# Mutations in a minibinder against an NAD-dependent protein deacylase

The target was an NAD-dependent protein deacylase from the Terrabacteria group.

Target sequence: MSADAAVEAAARLLDRARHAVALTGAGVSTESGLPDFRSPGGLWAGVDPMAVASLSAFQRAPQAFYDFYRRRLALLRDARPNPAHLALARLEAAGRLQAVITQNVDGLHQAAGSRRVLELHGSLHRAACATCGARRPIAELEAALDRGALPVCPACGGLLRPDVVLFEELLPADVYAEAEALCRRADVLLVVGSSLQVTPAASLPEVTLEAGGRLIIVNQEPTPLDHAALVLRGRAGTILPPLADRLLAAT

Starting binder sequence: MKKTAKELLRLFEEAVKAGDDQEAARLAHKIYRQNKIGQRQPPDPKHAVKSFLEDIKTNPDVQKALRSN

This is the structural model for those sequences.
């Protein structure tokens, strides 16, 4: 199937859908300058994520943990939504996409204008107290670190950390349950920039298939579910804008 | 067709033996999901596998699911 024929087929599936949902991963944000931790040779090359970005790293060496996240937050400050994020927001605004479920923590779907975003792994735009769970804006954590201070929770005196799922932690049960319900109802699940190799997020397309829905996969790399999907191989920022243009022109 | 929890466990054990942590984590999550057990695995496959192995030993809901035919 030619690339143009595949884009047209995807547009037809989405046009017929009564309930379409997107599932996104790191590949949707690499074009915004946010490296995928799994990529060798990137900005994080030579950094062991378990040594700096895990719950045990936070507990054992909180200064190294904060140094890592301070650098990551600096990258996020300069990041902007790319054409893929904007295309998904346009589809939602036109009523063609009901929600975005994301593995990403960068907030770029929201920055592009997406209104219903389910963050499976939390967000770098929030902080949470490691002791009492109180949620704070990430700016409070950043301000303390910029002063050379530990970011102390104003409610209980514990330490604030980014409100993200660390490697050893479980996904938030309420967010995952809502995501699963959306995927079960979806006529079409549009997967963008995810290799579908990490659970439980990677199980969500199986929920859609089991309920009789269809998959569209936009990804540079093969996924375990390519055989059950309409596959658009390539970069999200190259594929999604023409897909959205074609779908929305037909309206 | 759905595989039983015992069949999924056998496939899980084969994946662990093969060093395929991503597949092992996927199979473990499928056991949780099909048996309506409210665990959401760590996103790191190696920790997800460790968490499930601990659940086999300590989680009554997982133990019950694995005893079912």
């Amino acid at each position: 199937m030619s690339a143009d024929a595949a884009v047209e087929a995807a547009a037809r599936l989405l046009d017929r859908a009564r309930h379409a949902v997107a599932l996104t991963g790191a590949g949707v944000s690499t074009e915004s300058g946010l490296p995928d931790f799994r990529s060798p040779g990137g900005l994080w090359a030579g950094v062991d994520p378990m040594a700096v970005a895990s719950l045990s790293a936070f507990q054992r060496a909180p200064q190294a943990f904060y140094d890592f996240y301070r650098r990551r937050l600096a990258l996020l400050r300069d990041a902007r939504p790319n054409p893929a994020h904007l295309a998904l927001a346009r589809l939602e605004a036109a009523g063609r996409l009901q929600a975005v479920i994301t593995q990403n923590v960068d907030g770029l779907h929201q920055a592009a204008g997406s209104r219903r975003v389910l963050e499976l792994h939390g967000s770098l735009h929030r902080a949470a107290c490691a002791t009492c769970g109180a949620r704070r804006p990430i700016a409070e954590l950043e301000a303390a670190l910029d002063r050379g201070a530990l970011p102390v929770c104003p409610a209980c005196g514990g330490l604030l950390r980014p409100d993200v799922v660390l490697f050893e932690e479980l996904l938030p049960a309420d967010v995952y349950a809502e995501a699963e319900a959306l995927c079960r109802r979806a006529d079409v699940l549009l997967v963008v920039g995810s290799s579908l190799q990490v659970t439980p997020a990677a199980s969500l397309p199986e929920v859609t298939l089991e309920a009789g829905g269809r998959l569209i996969i936009v990804n540079q790399e093969p996924t375990p579910l390519d055989h059950a999907a309409l596959v658009l191989r390539g970069r999200a920022g190259t594929i999604l804008p023409p897909l959205a243009d074609r779908l929305l022109a037909a309206t | 067709m759905k595989k039983t929890a015992k069949e999924l466990l056998r496939l899980f054990e084969e994946a662990v033996k093969a060093g395929d942590d991503q597949e092992a984590a996927r199979l473990a999550h499928k056991i949780y999901r099909q048996n309506k057990i409210g665990q959401r695995q760590p996103p790191d496959p190696k920790h997800a596998v460790k968490s499930f192995l601990e659940d086999i030993k300590t989680n009554p809901d997982v133990q019950k699911a694995l005893r079912s035919n």

All structures and binding effects described here were predicted by computation, and none was measured.

## R26H + R40S

The first candidate combined R26H + R40S, and its predicted binding was weaker than that of the starting design. Arg26, on the binder's second helix, had formed a salt bridge with the target's Glu206, while Arg40, in the following loop, had only grazed the target's Leu170. Histidine is shorter than arginine and mostly uncharged, so it would be a poor partner for the glutamate. The candidate could not be placed reliably on the target, however, and neither mutation could be singled out.

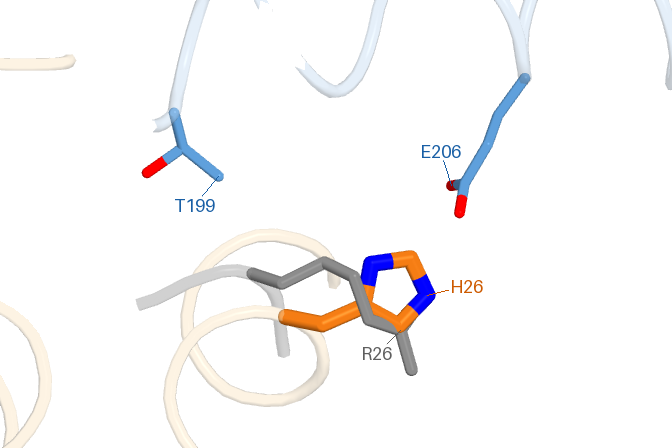
R26H near the target's Thr199 and Glu206, with the old side chain in gray, the new one in orange and target residues in blue. These views use one predicted model apiece and draw its polar contacts as dashes; the text goes by what most predictions agree on, which may be fewer bonds.

## R33N

With R33N, computed binding went down relative to the starting design. Arg33, farther along the binder's second helix, had paired with the target's Glu206 and Glu210 and rested against Val207. No dependable pose emerged for the variant, but a short, neutral asparagine presumably lacked both the reach and the charge that suited this acidic patch.

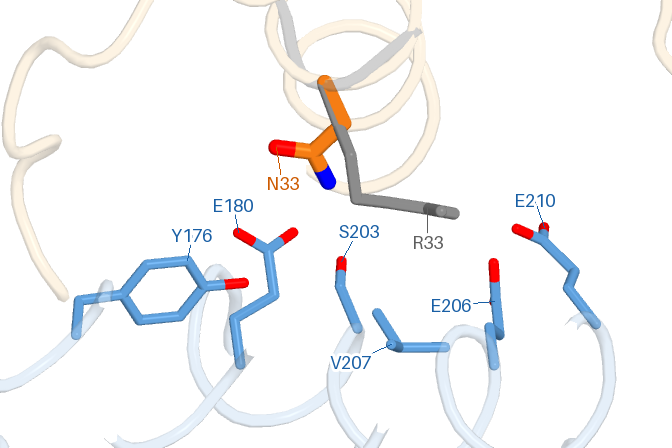
R33N, laid onto the earlier design's pose, with the target's Tyr176, Glu180, Ser203, Glu206, Val207 and Glu210.

## Q41H

Q41H came out far ahead of the starting design in the prediction. Gln41, in the binder's loop, had been hydrogen-bonded to the target's Thr199. The binder now shifted, and His41 settled among the target's His121, Val165, Phe167 and Leu171, its backbone hydrogen-bonding to the backbones of Glu168 and Glu169. A flat, partly polar ring seemed well matched to this largely hydrophobic pocket, and the backbone pairing probably helped to fix the loop.

Neighboring binder residues changed partners too. Gln39 took over the hydrogen bond to Thr199, and Arg40 bonded to the backbone of Glu168. Pro42 left Glu168, Pro43 left Val165, and Gln22 lost its hydrogen bond to the target's Gln197. Q41H was carried forward, making this the best design so far.

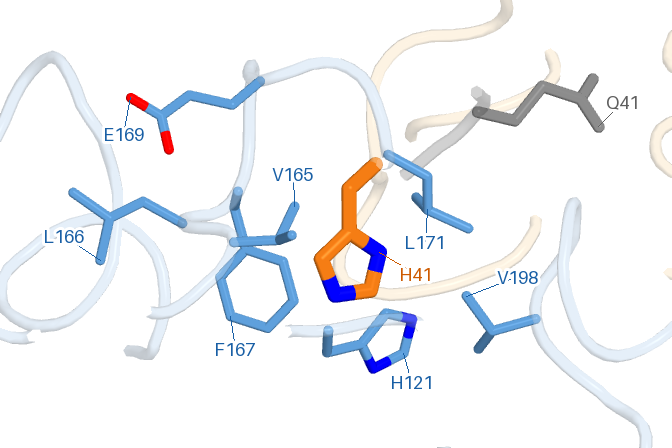
Q41H, with the old binder laid onto the new pose, among the target's His121, Val165, Leu166, Phe167, Glu169, Leu171 and Val198.

## H47N

Adding H47N was expected to reduce affinity compared with the best design so far. His47, in the binder's third helix, had packed against the target's Met50, which the smaller asparagine hardly reached. The binder's Gln39 also stopped packing against the target's Thr199, although it and His41 gained hydrogen bonds to the target's backbone. Poorer coverage of the methionine may have mattered in this setting, but the contact changes were mixed.

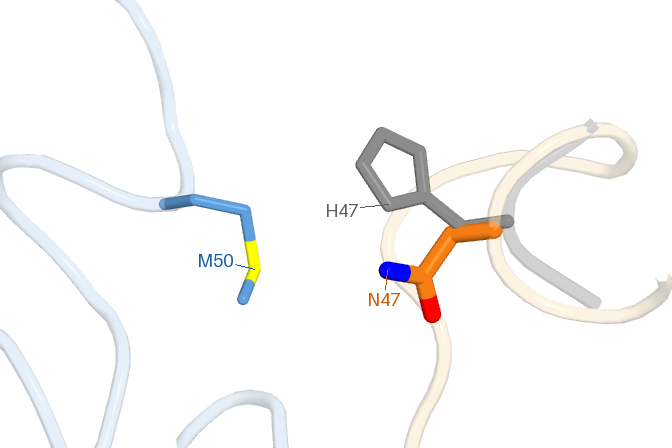
H47N beside the target's Met50.

## R40M + D44F

The candidate carrying R40M + D44F was expected to be a much weaker binder than the best design so far. In the binder's loop, Arg40 had lain against the target's Glu168 and hydrogen-bonded to its backbone, while Asp44 had only brushed Val198. Methionine offers neither arginine's charge nor its hydrogen-bond donors, and phenylalanine brings bulk where there had been a small acid. Either could have disturbed the loop, and the prediction gave no trustworthy pose to help decide.

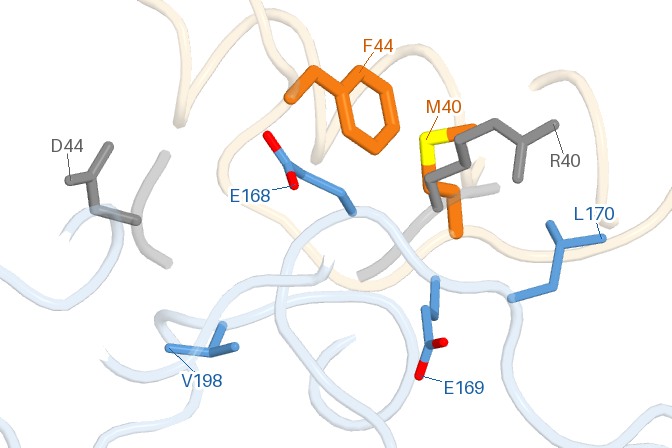
R40M + D44F with the target's Glu168, Glu169, Leu170 and Val198.

## P43L

Predicted binding was far weaker with P43L than for the best design so far. The binder's Pro43 had nestled against the target's Pro49, Met50 and Phe167. In a shifted pose, Leu43 instead occupied the pocket of His121, Val165, Phe167 and Leu171 and paired with the backbone of Glu169. The binder's His41 moved out to the target's Leu171 and Tyr176, and Gln39 lost its hold on Thr199 and Pro200.

The loop had in effect slipped out of register. Proline's rigid ring may have helped to maintain the earlier alignment, and filling the pocket with a hydrophobic side chain was evidently not enough.

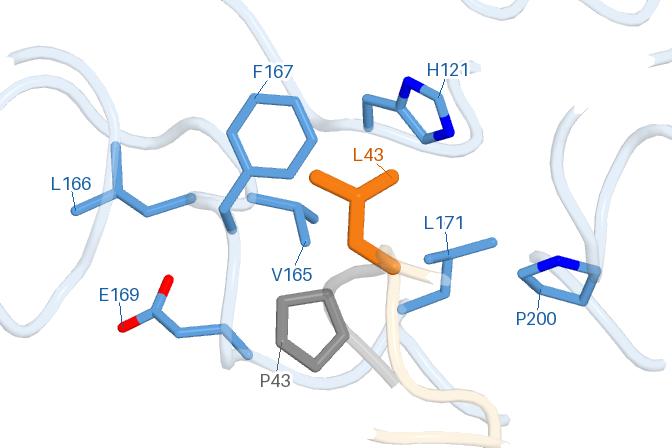
P43L, with the old binder laid onto the new pose, among the target's His121, Val165, Leu166, Phe167, Glu169, Leu171 and Pro200.

## G38D

G38D fell behind the best design so far in the prediction. Gly38, in the binder's loop, had made glancing contact with the target's Leu170, and aspartate added only a similarly faint touch on Ala173. The binder's Gln39 lost its contacts with Thr199 and Pro42 left Val198, despite gains along the target's Leu166 to Leu171 stretch. Glycine tolerates backbone angles that other residues resist, so adding a side chain may have altered the loop's path.

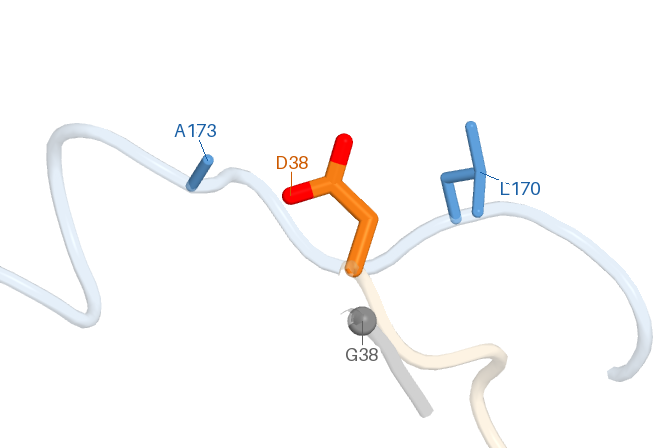
G38D next to the target's Leu170 and Ala173.

## H29F + R40V

Computed binding dropped sharply from the best design so far with H29F + R40V. His29, on the binder's second helix, had hydrogen-bonded to the target's Tyr176 and Ser203 and packed against Thr199, Pro200 and Ser203. Phenylalanine, whose ring has no polar atoms, kept only the Thr199 contact. In the binder's loop, Val40 packed against Glu168 and Leu170 but lacked Arg40's hydrogen bond to the Glu168 backbone.

The binder's Gln39 also let go of Thr199, while Gln22 regained its bond to Gln197. Trading polar side chains for hydrophobic ones plausibly caused the decline, although the share of each mutation was unknown.

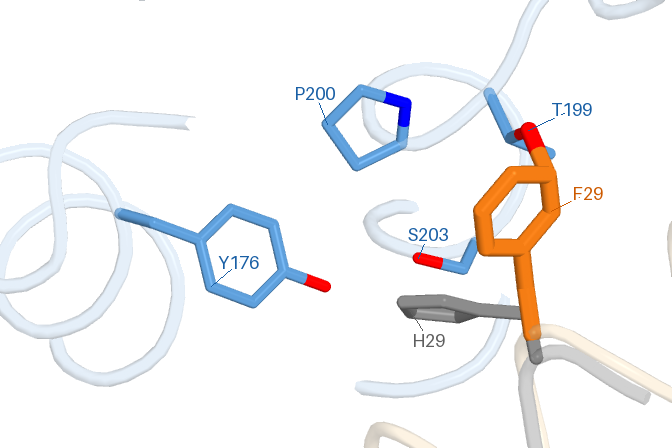
H29F with the target's Tyr176, Thr199, Pro200 and Ser203.

## G38A

For G38A, predicted binding was weaker than for the best design so far. The binder's Ala38 packed more fully against the target's Leu170 than glycine had, yet Gln39 again lost Thr199 and Pro42 again lost Val198. Since a neutral methyl group had much the same consequences as aspartate, the likelier issue was the loss of glycine's small size or flexibility, rather than charge.

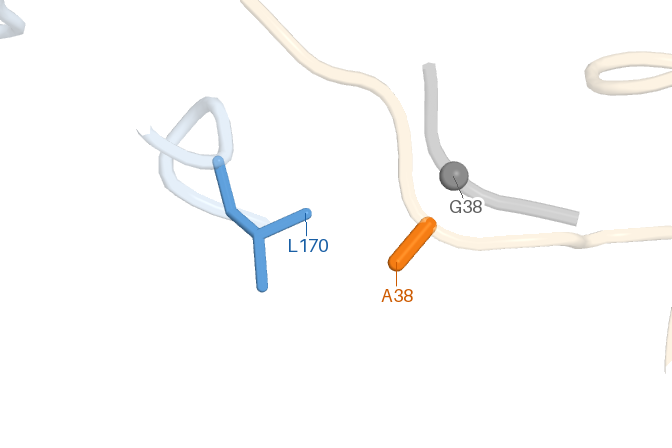
G38A beside the target's Leu170.

## A25P

A25P was expected to lower affinity relative to the best design so far. Position 25 lay in the binder's second helix, and alanine and proline alike made only marginal contact with the target's Thr199. The binder's Gln22 stopped packing against Gln197, and Gln39 against Thr199, though the loop gained hydrogen bonds to the target's backbone. Proline lacks the amide hydrogen that a helix uses for its own bonding, so it may have distorted this part of the binder.

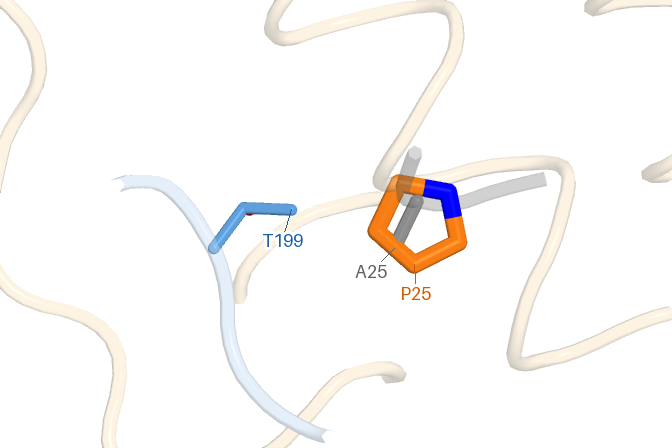
A25P near the target's Thr199.

## D44R

The charge reversal D44R came out behind the best design so far in the prediction. The binder's Asp44 had scarcely met the target's Val198, whereas Arg44 packed against Pro49. Elsewhere in the loop, Gln39 gained a backbone hydrogen bond with the target's Leu171, and Arg40 gained packing against Glu169. These apparently favorable contacts did not explain the result.

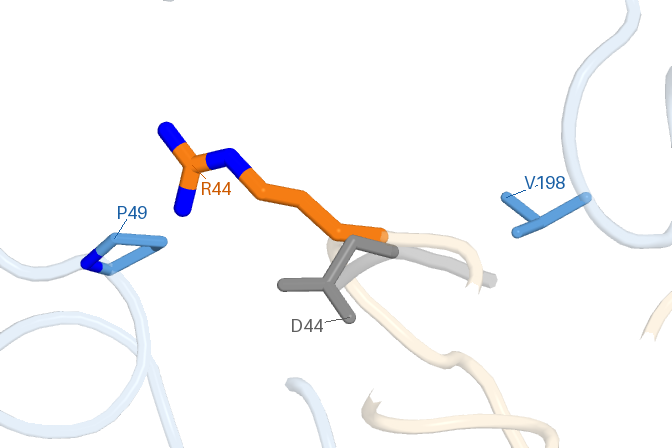
D44R with the target's Pro49 and Val198.

## Q39N + P43D

With Q39N + P43D, the design was expected to be a far weaker binder than the best so far. The binder's Gln39 had hydrogen-bonded to the target's Thr199 and packed against it and Pro200, contacts that a shorter asparagine might struggle to make. Aspartate at position 43 removed the proline ring and brought a charge to the site that had faced Pro49, Met50 and Phe167. Both changes were plausible liabilities, but they were not separated, and the binder's placement was too uncertain to interpret.

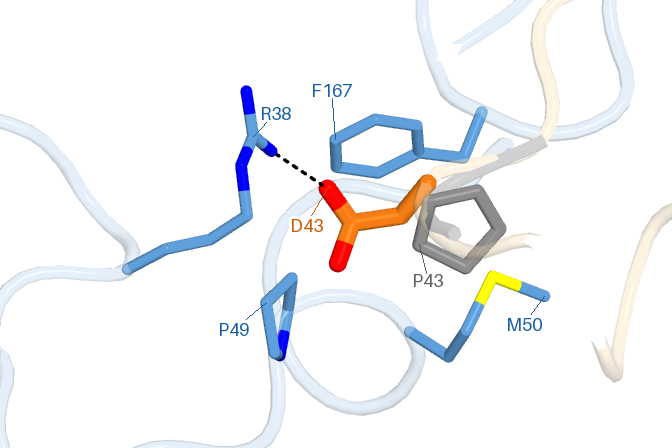
P43D with the target's Arg38, Pro49, Met50 and Phe167.

## R26E + K30N

R26E + K30N sent computed binding far below that of the best design so far. On the binder's second helix, Arg26 had rested against the target's Glu206, and Lys30 had formed a salt bridge with Glu210. The mutations reversed one positive charge and removed the other. No reliable complex was obtained, but a more negative helix would be a poor match for these glutamates, consistent with the earlier R33N result.

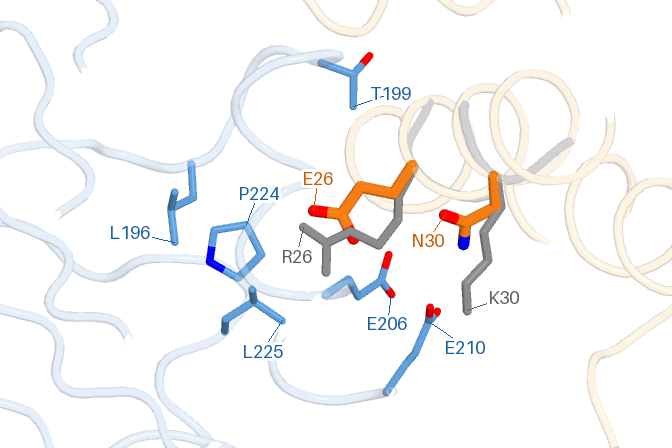
R26E + K30N, laid onto the earlier design's pose, with the target's Leu196, Thr199, Glu206, Glu210, Pro224 and Leu225.

## P42F + H47N

Together, P42F + H47N were expected to enhance affinity greatly over the best design so far. The binder's Pro42 had packed against the target's Val198. Phe42 lay against Met50 and Glu168, and its backbone formed a hydrogen bond with the backbone of Thr199. Asn47 maintained the contact with Met50. The binder's Gln39 exchanged its hydrogen bond to Thr199 for bonds to Tyr176 and the Leu171 backbone, Gln22 bonded to Gln197, and His29 lost its bond to Ser203.

H47N alone had lowered computed binding, which pointed to position 42, either by itself or in combination with Asn47. Replacing proline frees a backbone amide to donate a hydrogen bond, a plausible source of the gain. Both mutations were carried forward into the new best design so far.

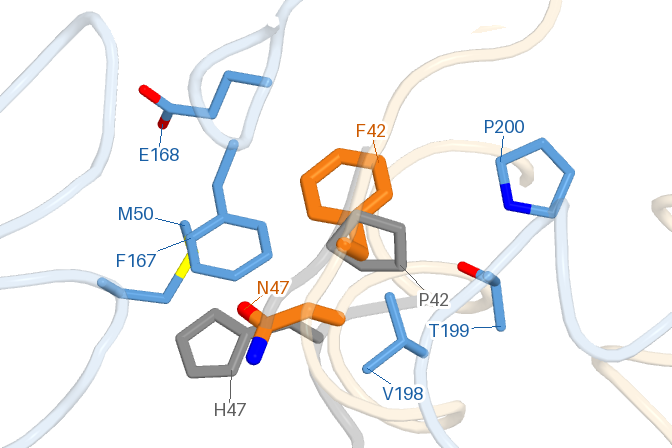
P42F + H47N among the target's Met50, Phe167, Glu168, Val198, Thr199 and Pro200.

## F42N

F42N left predicted binding essentially unchanged from the best design so far. The binder's Asn42 gave up the ring's packing against the target's Met50 and Glu168 but preserved the backbone hydrogen bond with Thr199. The binder's His29 gained a hydrogen bond to Thr199, and Gln22 lost its bond to Gln197. That such different side chains fared alike suggested that the backbone at position 42 mattered more than the aromatic ring. Phe42 was retained.

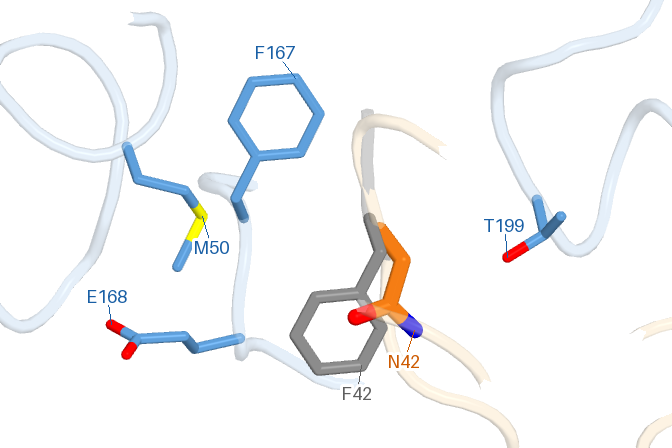
F42N with the target's Met50, Phe167, Glu168 and Thr199.

## What the predictions favor against this target

The best design overall carried Q41H + P42F + H47N. Its predicted binding was much stronger than that of the starting design, and its interface was modelled with confidence.

Final binder sequence: MKKTAKELLRLFEEAVKAGDDQEAARLAHKIYRQNKIGQRHFPDPKNAVKSFLEDIKTNPDVQKALRSN

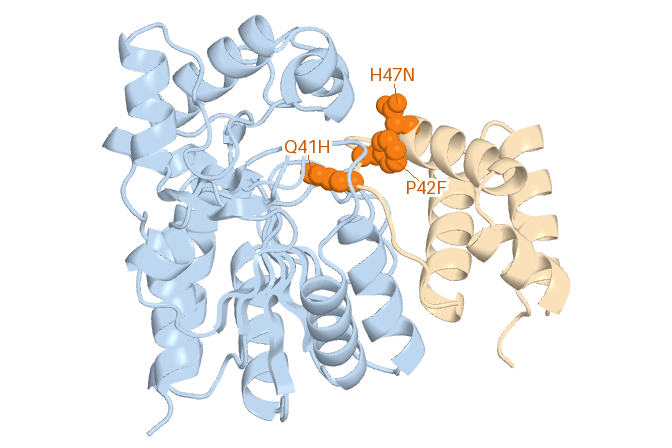
The final complex, with the target in pale blue, the binder in pale orange and the side chains that differ from the start as orange spheres.

The predictions favored a binder loop that paired with the target's backbone on either side of a pocket. Histidine at binder position 41 filled that pocket, lined by the target's His121, Val165, Leu166, Phe167 and Leu171. The backbones of Gln39 and His41 bonded to Leu171, Glu168 and Glu169, and that of position 42 to Thr199. Position 42 appeared to need a free backbone amide, with phenylalanine and asparagine serving about equally. Gly38 and Pro43 were best left in place, the proline facing the target's Pro49, Met50 and Phe167. Asn47 covered Met50 but offered no predicted benefit alone.

On the second helix, the predictions favored long, positive side chains at positions 26, 30 and 33, opposite the target's Glu206 and Glu210. They also supported keeping polar His29 by Pro200 and Ser203, Gln39 by Tyr176, and Arg40 by Glu168. Of these helix and loop residues, only Arg33 was tested alone.

Changes to avoid, on this computed evidence, were stripping positive charge from that helix, or introducing proline at 25, a side chain at 38, arginine at 44, or a leucine at 43 that could displace His41 from its pocket.